Client: A phenylalanine sits amid the site on my target, the bacterial UPF0235 protein HUU60_11145, and three residues of my nanobody touch it.

The target is: MVIKVKVIPRSAKNSLEETADGSYVARVTAPPIEGAANEAVIKLLAEHFDAAKSRIKLLSGAKSRMKRFELCE

The starting nanobody is: EVQLVESGGGLVQPGGSLTLSCAASGSIIIFPNMAWYRQAPGKKRELVAGIRWSGRTKYMDSVKGRFTISRDNAKNSVYLQMNSLRAEDTAVYYCAASRGGRSSYFSYWGQGTLVTVSS

Backbone model:
């Protein structure tokens, strides 16, 4: 299953919000350095779905604020 | 607009079995939490079983070992296998789903399916 996430780095706190179209907005304290922001978003998604981080994979948008993640069964 | 549609209710003898099904139609929303609730006449609605997207389950004590909740994430569906049914299991059973990561509040509800356990 694939989800779209808009990432807002350098935020005051880490948070995840659902949007009406089924996508998400992730606010992360991490800077807009590829690995740091991506890892912070994976942690938020893992907590939201109560799933191991290994079940969440970045598919695209590694250098973009608009990212796509796979939720692996 | 998301609709939850239950099916599988009916009349069954004590000790019998039923399978309830619930499908979320018209939706691409991924639900972190899905559950079955029930309400008997004159009683409060109560959680019967819950299941997370990850597959983690929980059950009310009185149904443990008799009921099994499952879900099919590709079909956006949840099921309740009910075995060893008793008269006290008679209720309207409701499918519920949440977009939130916690199961405290379910925003999506089906119309219910009646299960009657009587000899």
């Amino acid at each position: 299953m694939v989800i779209k996430v808009k990432v807002i780095p350098r935020s005051a706190k880490n948070s995840l919000e659902e949007t009406a179209d089924g996508s998400y907005v992730a606010r992360v304290t991490a800077p807009p350095i590829e690995g740091a922001a991506n890892e912070a978003v994976i942690k938020l998604l893992a907590e939201h779905f109560d799933a191991a981080k290994s079940r969440i994979k970045l598919l695209s948008g590694a250098k973009s604020r608009m990212k796509r993640f796979e939720l692996c069964e | 607009e998301v609709q939850l549609v239950e099916s599988g209710g009916g009349l069954v003898q004590p000790g019998g079995s039923l399978t309830l099904s619930c499908a979320a139609s018209g939706s691409i929303i991924i639900f972190p939490n899905m559950a079955w609730y029930r309400q008997a006449p004159g009683k409060k609605r109560e959680l019967v079983a819950g299941i997370r997207w990850s597959g983690r389950t929980k059950y009310m004590d009185s149904v443990k070992g008799r009921f099994t909740i499952s879900r099919d994430n590709a079909k956006n569906s949840v099921y309740l296998q009910m075995n060893s049914l008793r008269a006290e299991d008679t209720a309207v059973y409701y499918c519920a789903a949440s977009r939130g990561g916690r199961s405290s509040y379910f925003s999506y509800w089906g119309q219910g399916t009646l299960v009657t356990v009587s000899s």

Consultant: That is target Phe49, numbering each chain sequentially rather than by an antibody scheme. All structures and outcomes here are computed predictions, untested by experiment. Each candidate is compared with the template, the best design so far.

Client: What about S54N? In CDR2, Ser54 touches target Ala51 and hydrogen-bonds to the target's Arg55 and Asp50 backbone.

Consultant: It is predicted to be very harmful. No reliable binding pose emerges, so I can only infer that asparagine's amide fits poorly against this target loop.

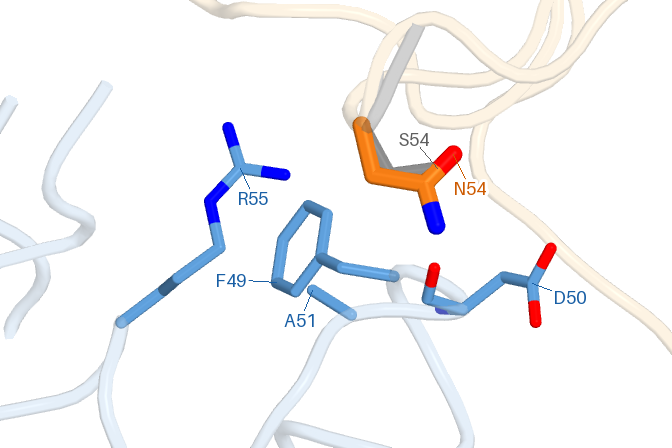
S54N is overlaid on the earlier pose, with the old side chain gray, the new one orange, and target Phe49, Asp50, Ala51 and Arg55 blue. These views use one predicted model apiece and draw its polar contacts as dashes; a bond that most other predictions lack is treated as absent in the text.

Client: And P32R? Pro32 in CDR1 rests on target His48 and Phe49.

Consultant: That too is predicted to be very harmful, leaving no trustworthy pose. A long, charged chain probably cannot replace a compact, rigid ring against these aromatics.

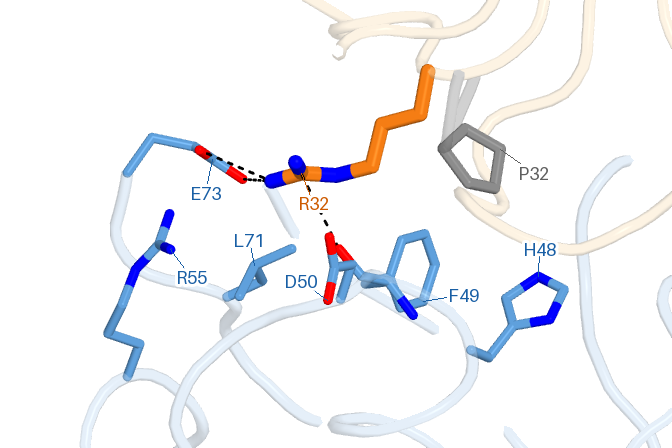
P32R is shown with target residues including His48 and Phe49.

Client: R99H changes CDR3, where Arg99 lies against target Glu18 and hydrogen-bonds to the target's His48 and Thr19 backbone.

Consultant: The edit is predicted to be harmful. The pose becomes uncertain; histidine may lack the reach to bond as arginine does.

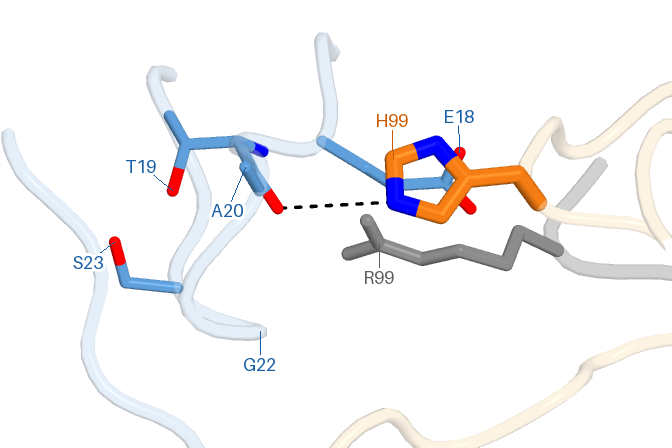
R99H appears near target Glu18, Thr19 and Ala20.

Client: Next door, Gly100 only grazes target Glu18 and His48. What does G100K do?

Consultant: It is predicted to be helpful, and joins the template. Lys100 forms a salt bridge with target Glu18, a charge pairing that likely explains the gain.

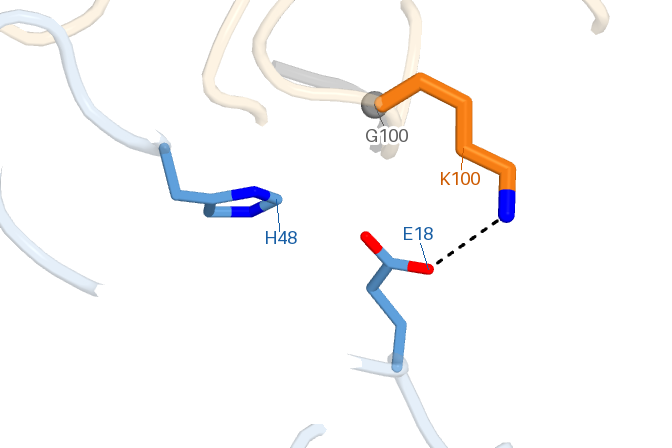
G100K is drawn with target Glu18 and His48.

Client: How about R52K? Arg52 in CDR2 leans on target Asp50 and forms a salt bridge with it.

Consultant: This is predicted to be harmless but no gain, so the template keeps arginine. Lys52 still touches target Asp50 without the bridge, and a new hydrogen bond from binder Ser54 to that aspartate may compensate.

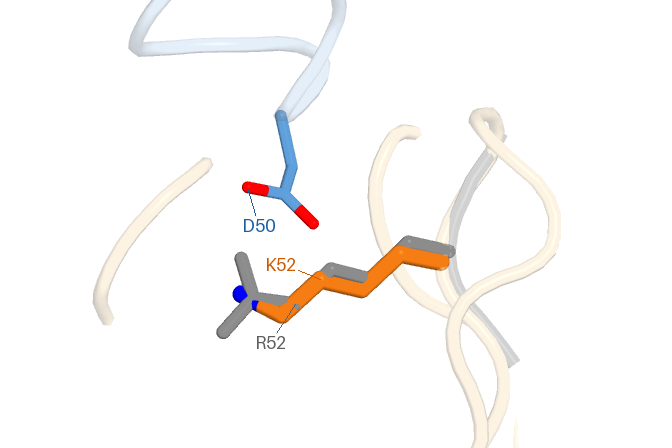
R52K is shown beside target Asp50.

Client: Ile29 in CDR1 has no lasting contact with the target. What happens with I29Y?

Consultant: Tyrosine is predicted to be helpful and is carried forward. It lies against target Ala20 and Gly22 and hydrogen-bonds to the Ala20 backbone. This added foothold seems to outweigh a lost contact between binder Asn73 and target Met1.

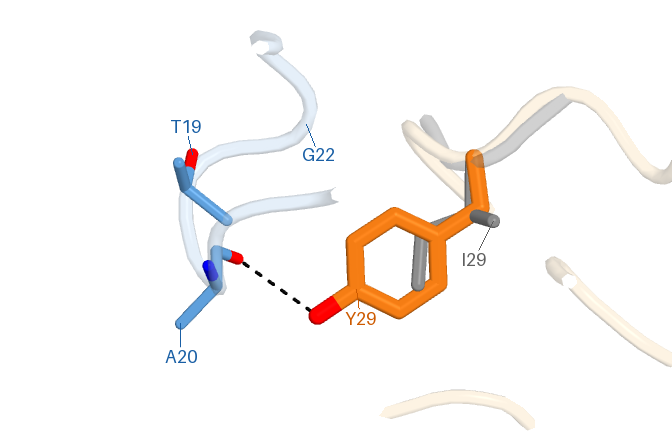
I29Y appears with target Thr19, Ala20 and Gly22.

Client: And W53V? Trp53 in CDR2 touches target Phe49, Ala51, Arg55 and Leu71.

Consultant: This candidate's edit is predicted to be harmful. Val53 packs only against target Leu71, though its backbone bonds to target Arg55. Neighboring contacts loosen, and new ones in CDR3 apparently cannot make up for the broad ring.

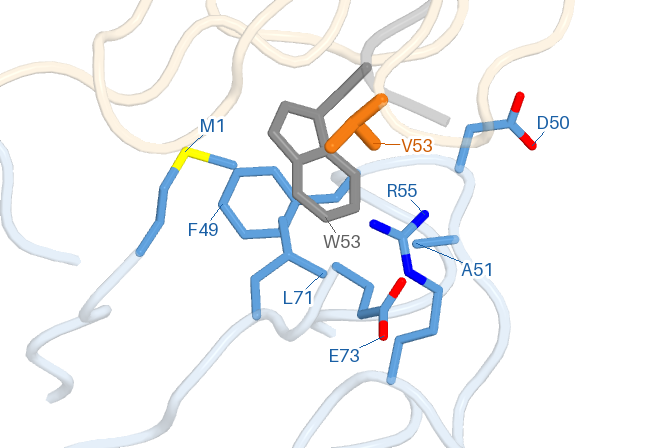
W53V is shown among target residues including Phe49, Arg55 and Leu71.

Client: What of I28S, where CDR1's Ile28 rests against target Asp21?

Consultant: It is predicted to be harmless, leaving the template unchanged. Ser28 merely brushes target Asp21 and Gly22, which suggests the isoleucine's contact contributes little.

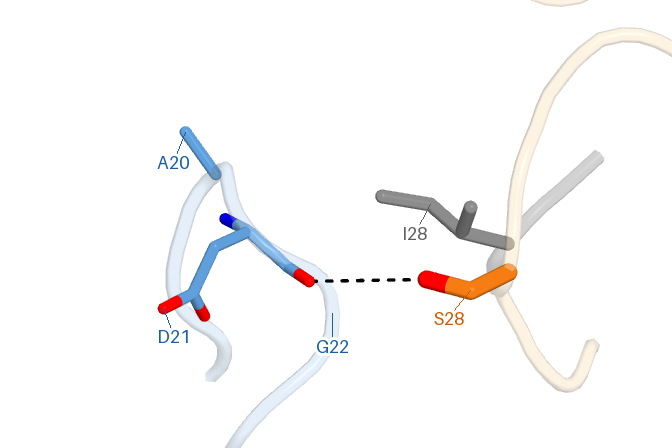
I28S is drawn with target Ala20, Asp21 and Gly22.

Client: R99K keeps the charge of Arg99, which contacts target Glu18, Thr19 and His48. How does it fare?

Consultant: Lysine is predicted to be harmful. It retains the Glu18 and His48 contacts but loses the hydrogen bond to the target's Thr19 backbone, and binder Ser54 drops a bond to target Asp50. Arginine's branched hydrogen-bonding tip seems to matter beyond its charge.

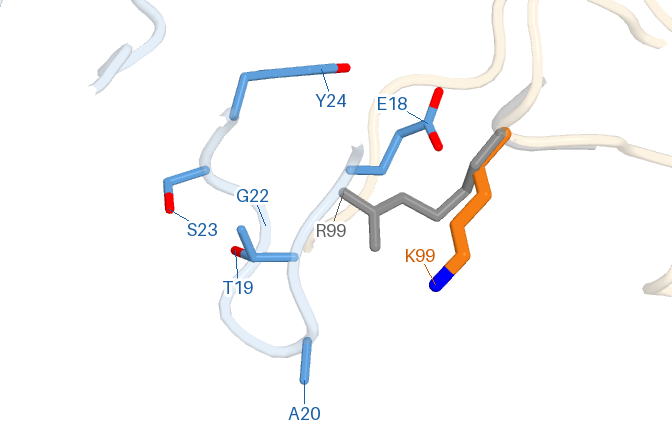
R99K appears with target residues including Glu18 and Thr19.

Client: W53I puts isoleucine where Trp53 meets target Phe49, Ala51, Arg55 and Leu71. What follows?

Consultant: The swap is predicted to be harmful. Ile53 reaches target Met1 and Leu71 and bonds through its backbone to Arg55, but leaves Phe49 and Ala51. Binder Ser54 also loses its bonds to target Asp50. Like valine, isoleucine probably covers too little of the patch.

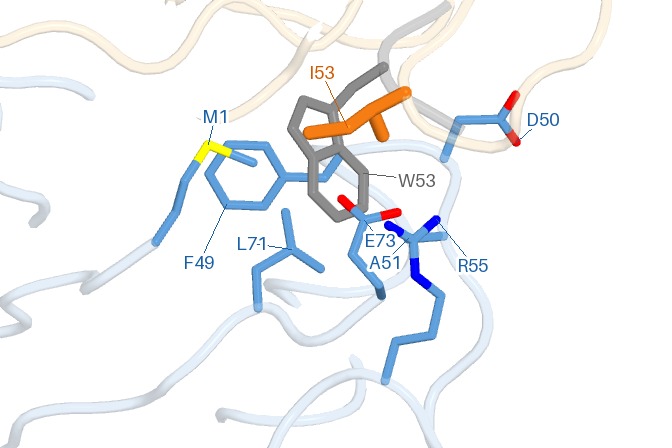
W53I is shown with target residues including Met1, Phe49 and Leu71.

Client: And W53M, at that same patch around target Phe49 and Leu71?

Consultant: Methionine is predicted to be very harmful, with no dependable pose to inspect. Hydrophobicity alone appears insufficient; the site probably favors tryptophan's flat, rigid shape.

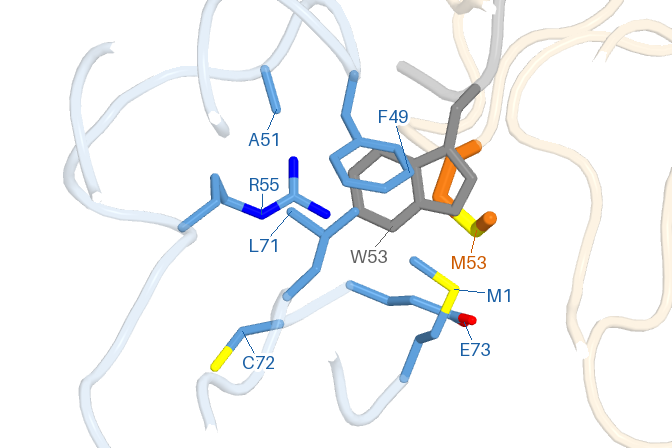
W53M is drawn near target Phe49, Ala51, Arg55 and Leu71.

Client: Arg56 in CDR2 forms a salt bridge with target Asp50. What about R56H?

Consultant: It is predicted to be harmless, with no advantage, so Arg56 stays. His56 hydrogen-bonds to target Asp50, while binder Ser54 loses a bond to it. A polar partner may be enough at position 56.

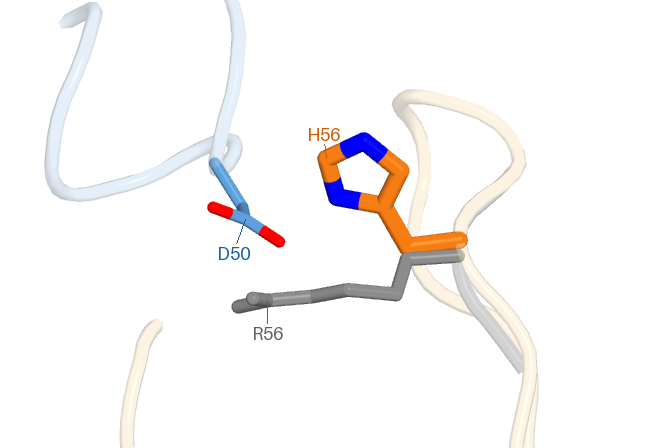
R56H appears beside target Asp50.

Client: P32L places leucine where Pro32 meets target His48 and Phe49. What is the outcome?

Consultant: It is predicted to be very harmful. Leu32 touches both residues, but binder Arg52 loses packing against target Asp50, as do binder Trp53 and Ser54 against target Ala51. Proline's compact ring may let CDR2 settle closely alongside it.

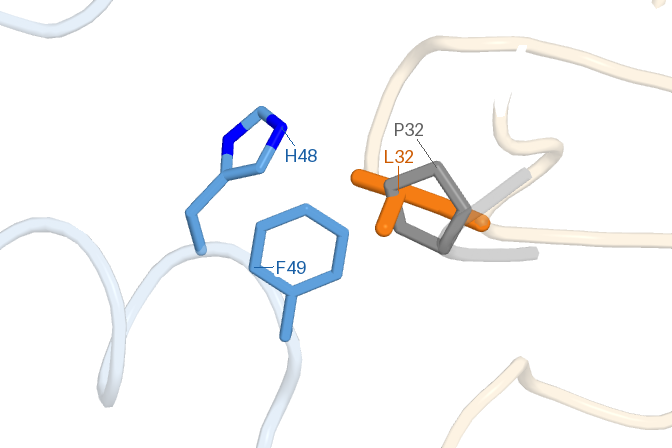
P32L is shown with target His48 and Phe49.

Client: And S54W? The template's Ser54 touches target Asp50 and Ala51, bonding to the aspartate's side chain and backbone.

Consultant: Tryptophan here is predicted to be harmful. It spreads over target Phe49, Ala51, Arg55, Leu71 and Cys72, bonding to the Cys72 backbone. Meanwhile binder Trp53 trades target Ala51 and Arg55 for Met1, so the two rings likely compete for one surface.

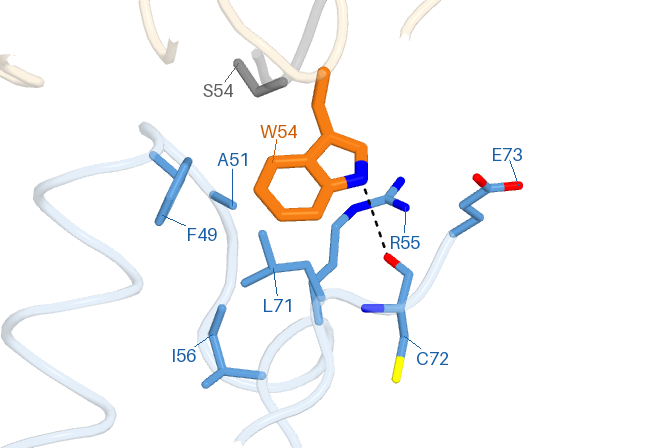
S54W appears with target residues including Phe49, Ala51, Arg55 and Cys72.

Client: S54G removes the side chain that meets target Asp50 and Ala51. What then?

Consultant: Glycine is predicted to be helpful, and enters the template. Its backbone hydrogen-bonds to the target's Phe49 backbone and to Arg55. Having no side chain plausibly allows a closer approach, or a turn that other residues find awkward.

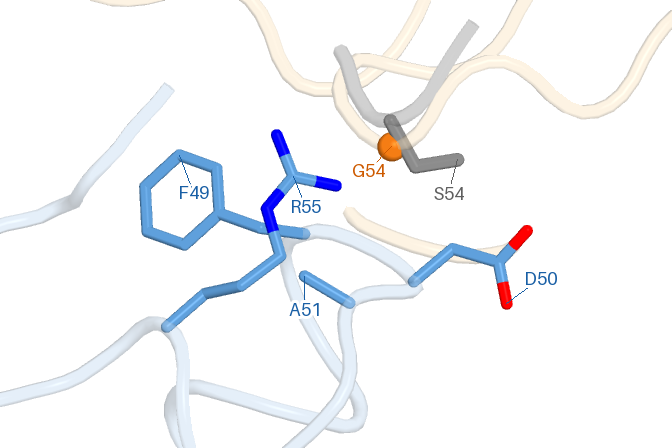
S54G is drawn with target Phe49, Asp50, Ala51 and Arg55.

Client: How does I30V do? Ile30 in CDR1 sits against target Met1, Phe49 and Leu71.

Consultant: Predicted to be harmless, it brings no improvement, and Ile30 remains. Valine touches the same three residues, so the extra carbon seems dispensable.

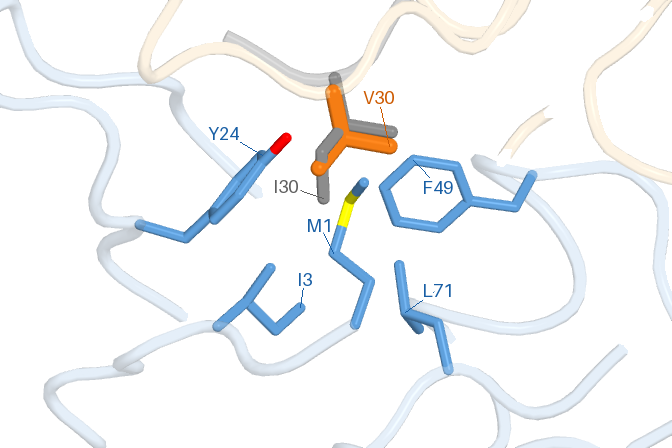
I30V is shown with target residues including Met1, Phe49 and Leu71.

Client: And Y29V? Tyr29 lies on target Ala20 and Gly22, bonding to the Ala20 backbone.

Consultant: That is predicted to be harmful. Val29 makes no stable contact, binder Ile28 leaves target Asp21, and binder Arg52 loses its salt bridge to target Asp50. Like isoleucine, valine presumably lacks the reach and the hydroxyl to engage this loop.

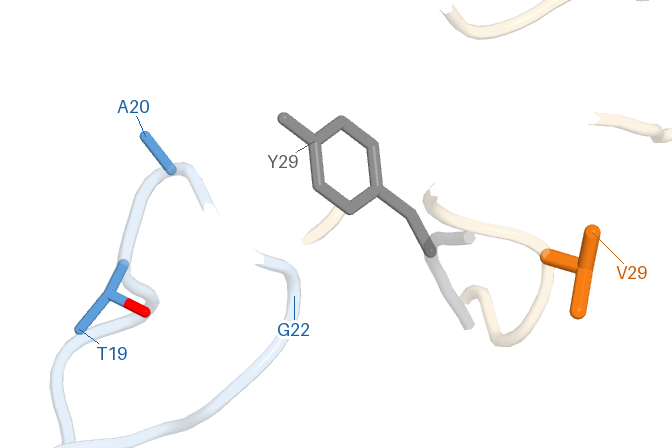
Y29V appears with target Thr19, Ala20 and Gly22.

Client: Which design comes out best overall?

Consultant: The one carrying I29Y+S54G+G100K, which is predicted to be far better than the start.

Its sequence is: EVQLVESGGGLVQPGGSLTLSCAASGSIYIFPNMAWYRQAPGKKRELVAGIRWGGRTKYMDSVKGRFTISRDNAKNSVYLQMNSLRAEDTAVYYCAASRKGRSSYFSYWGQGTLVTVSS

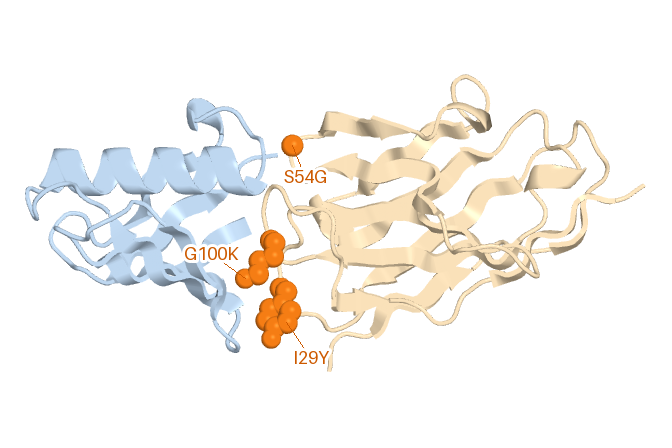
The final complex shows the target in pale blue and the binder in pale orange, with side chains that differ from the start as orange spheres.

Client: So what does this target want from a binder?

Consultant: The predictions favor a hydrophobic core around target Phe49, built from a broad tryptophan at binder position 53, proline at 32, and isoleucine or valine at 30. Beside it, glycine at 54 pairs backbone with backbone. Along the target's stretch from Glu18 to Gly22, they favor tyrosine at 29 and arginine at 99 to bond with the backbone, and lysine at 100 to pair with the glutamate.

Binder positions 52 and 56 face target Asp50 and tolerate lysine and histidine, respectively, in place of arginine, while 28 accepts serine. The predictions argue against aliphatic replacements for Trp53, larger residues at 32, asparagine or tryptophan at 54, short hydrophobic side chains at 29, and lysine or histidine at 99.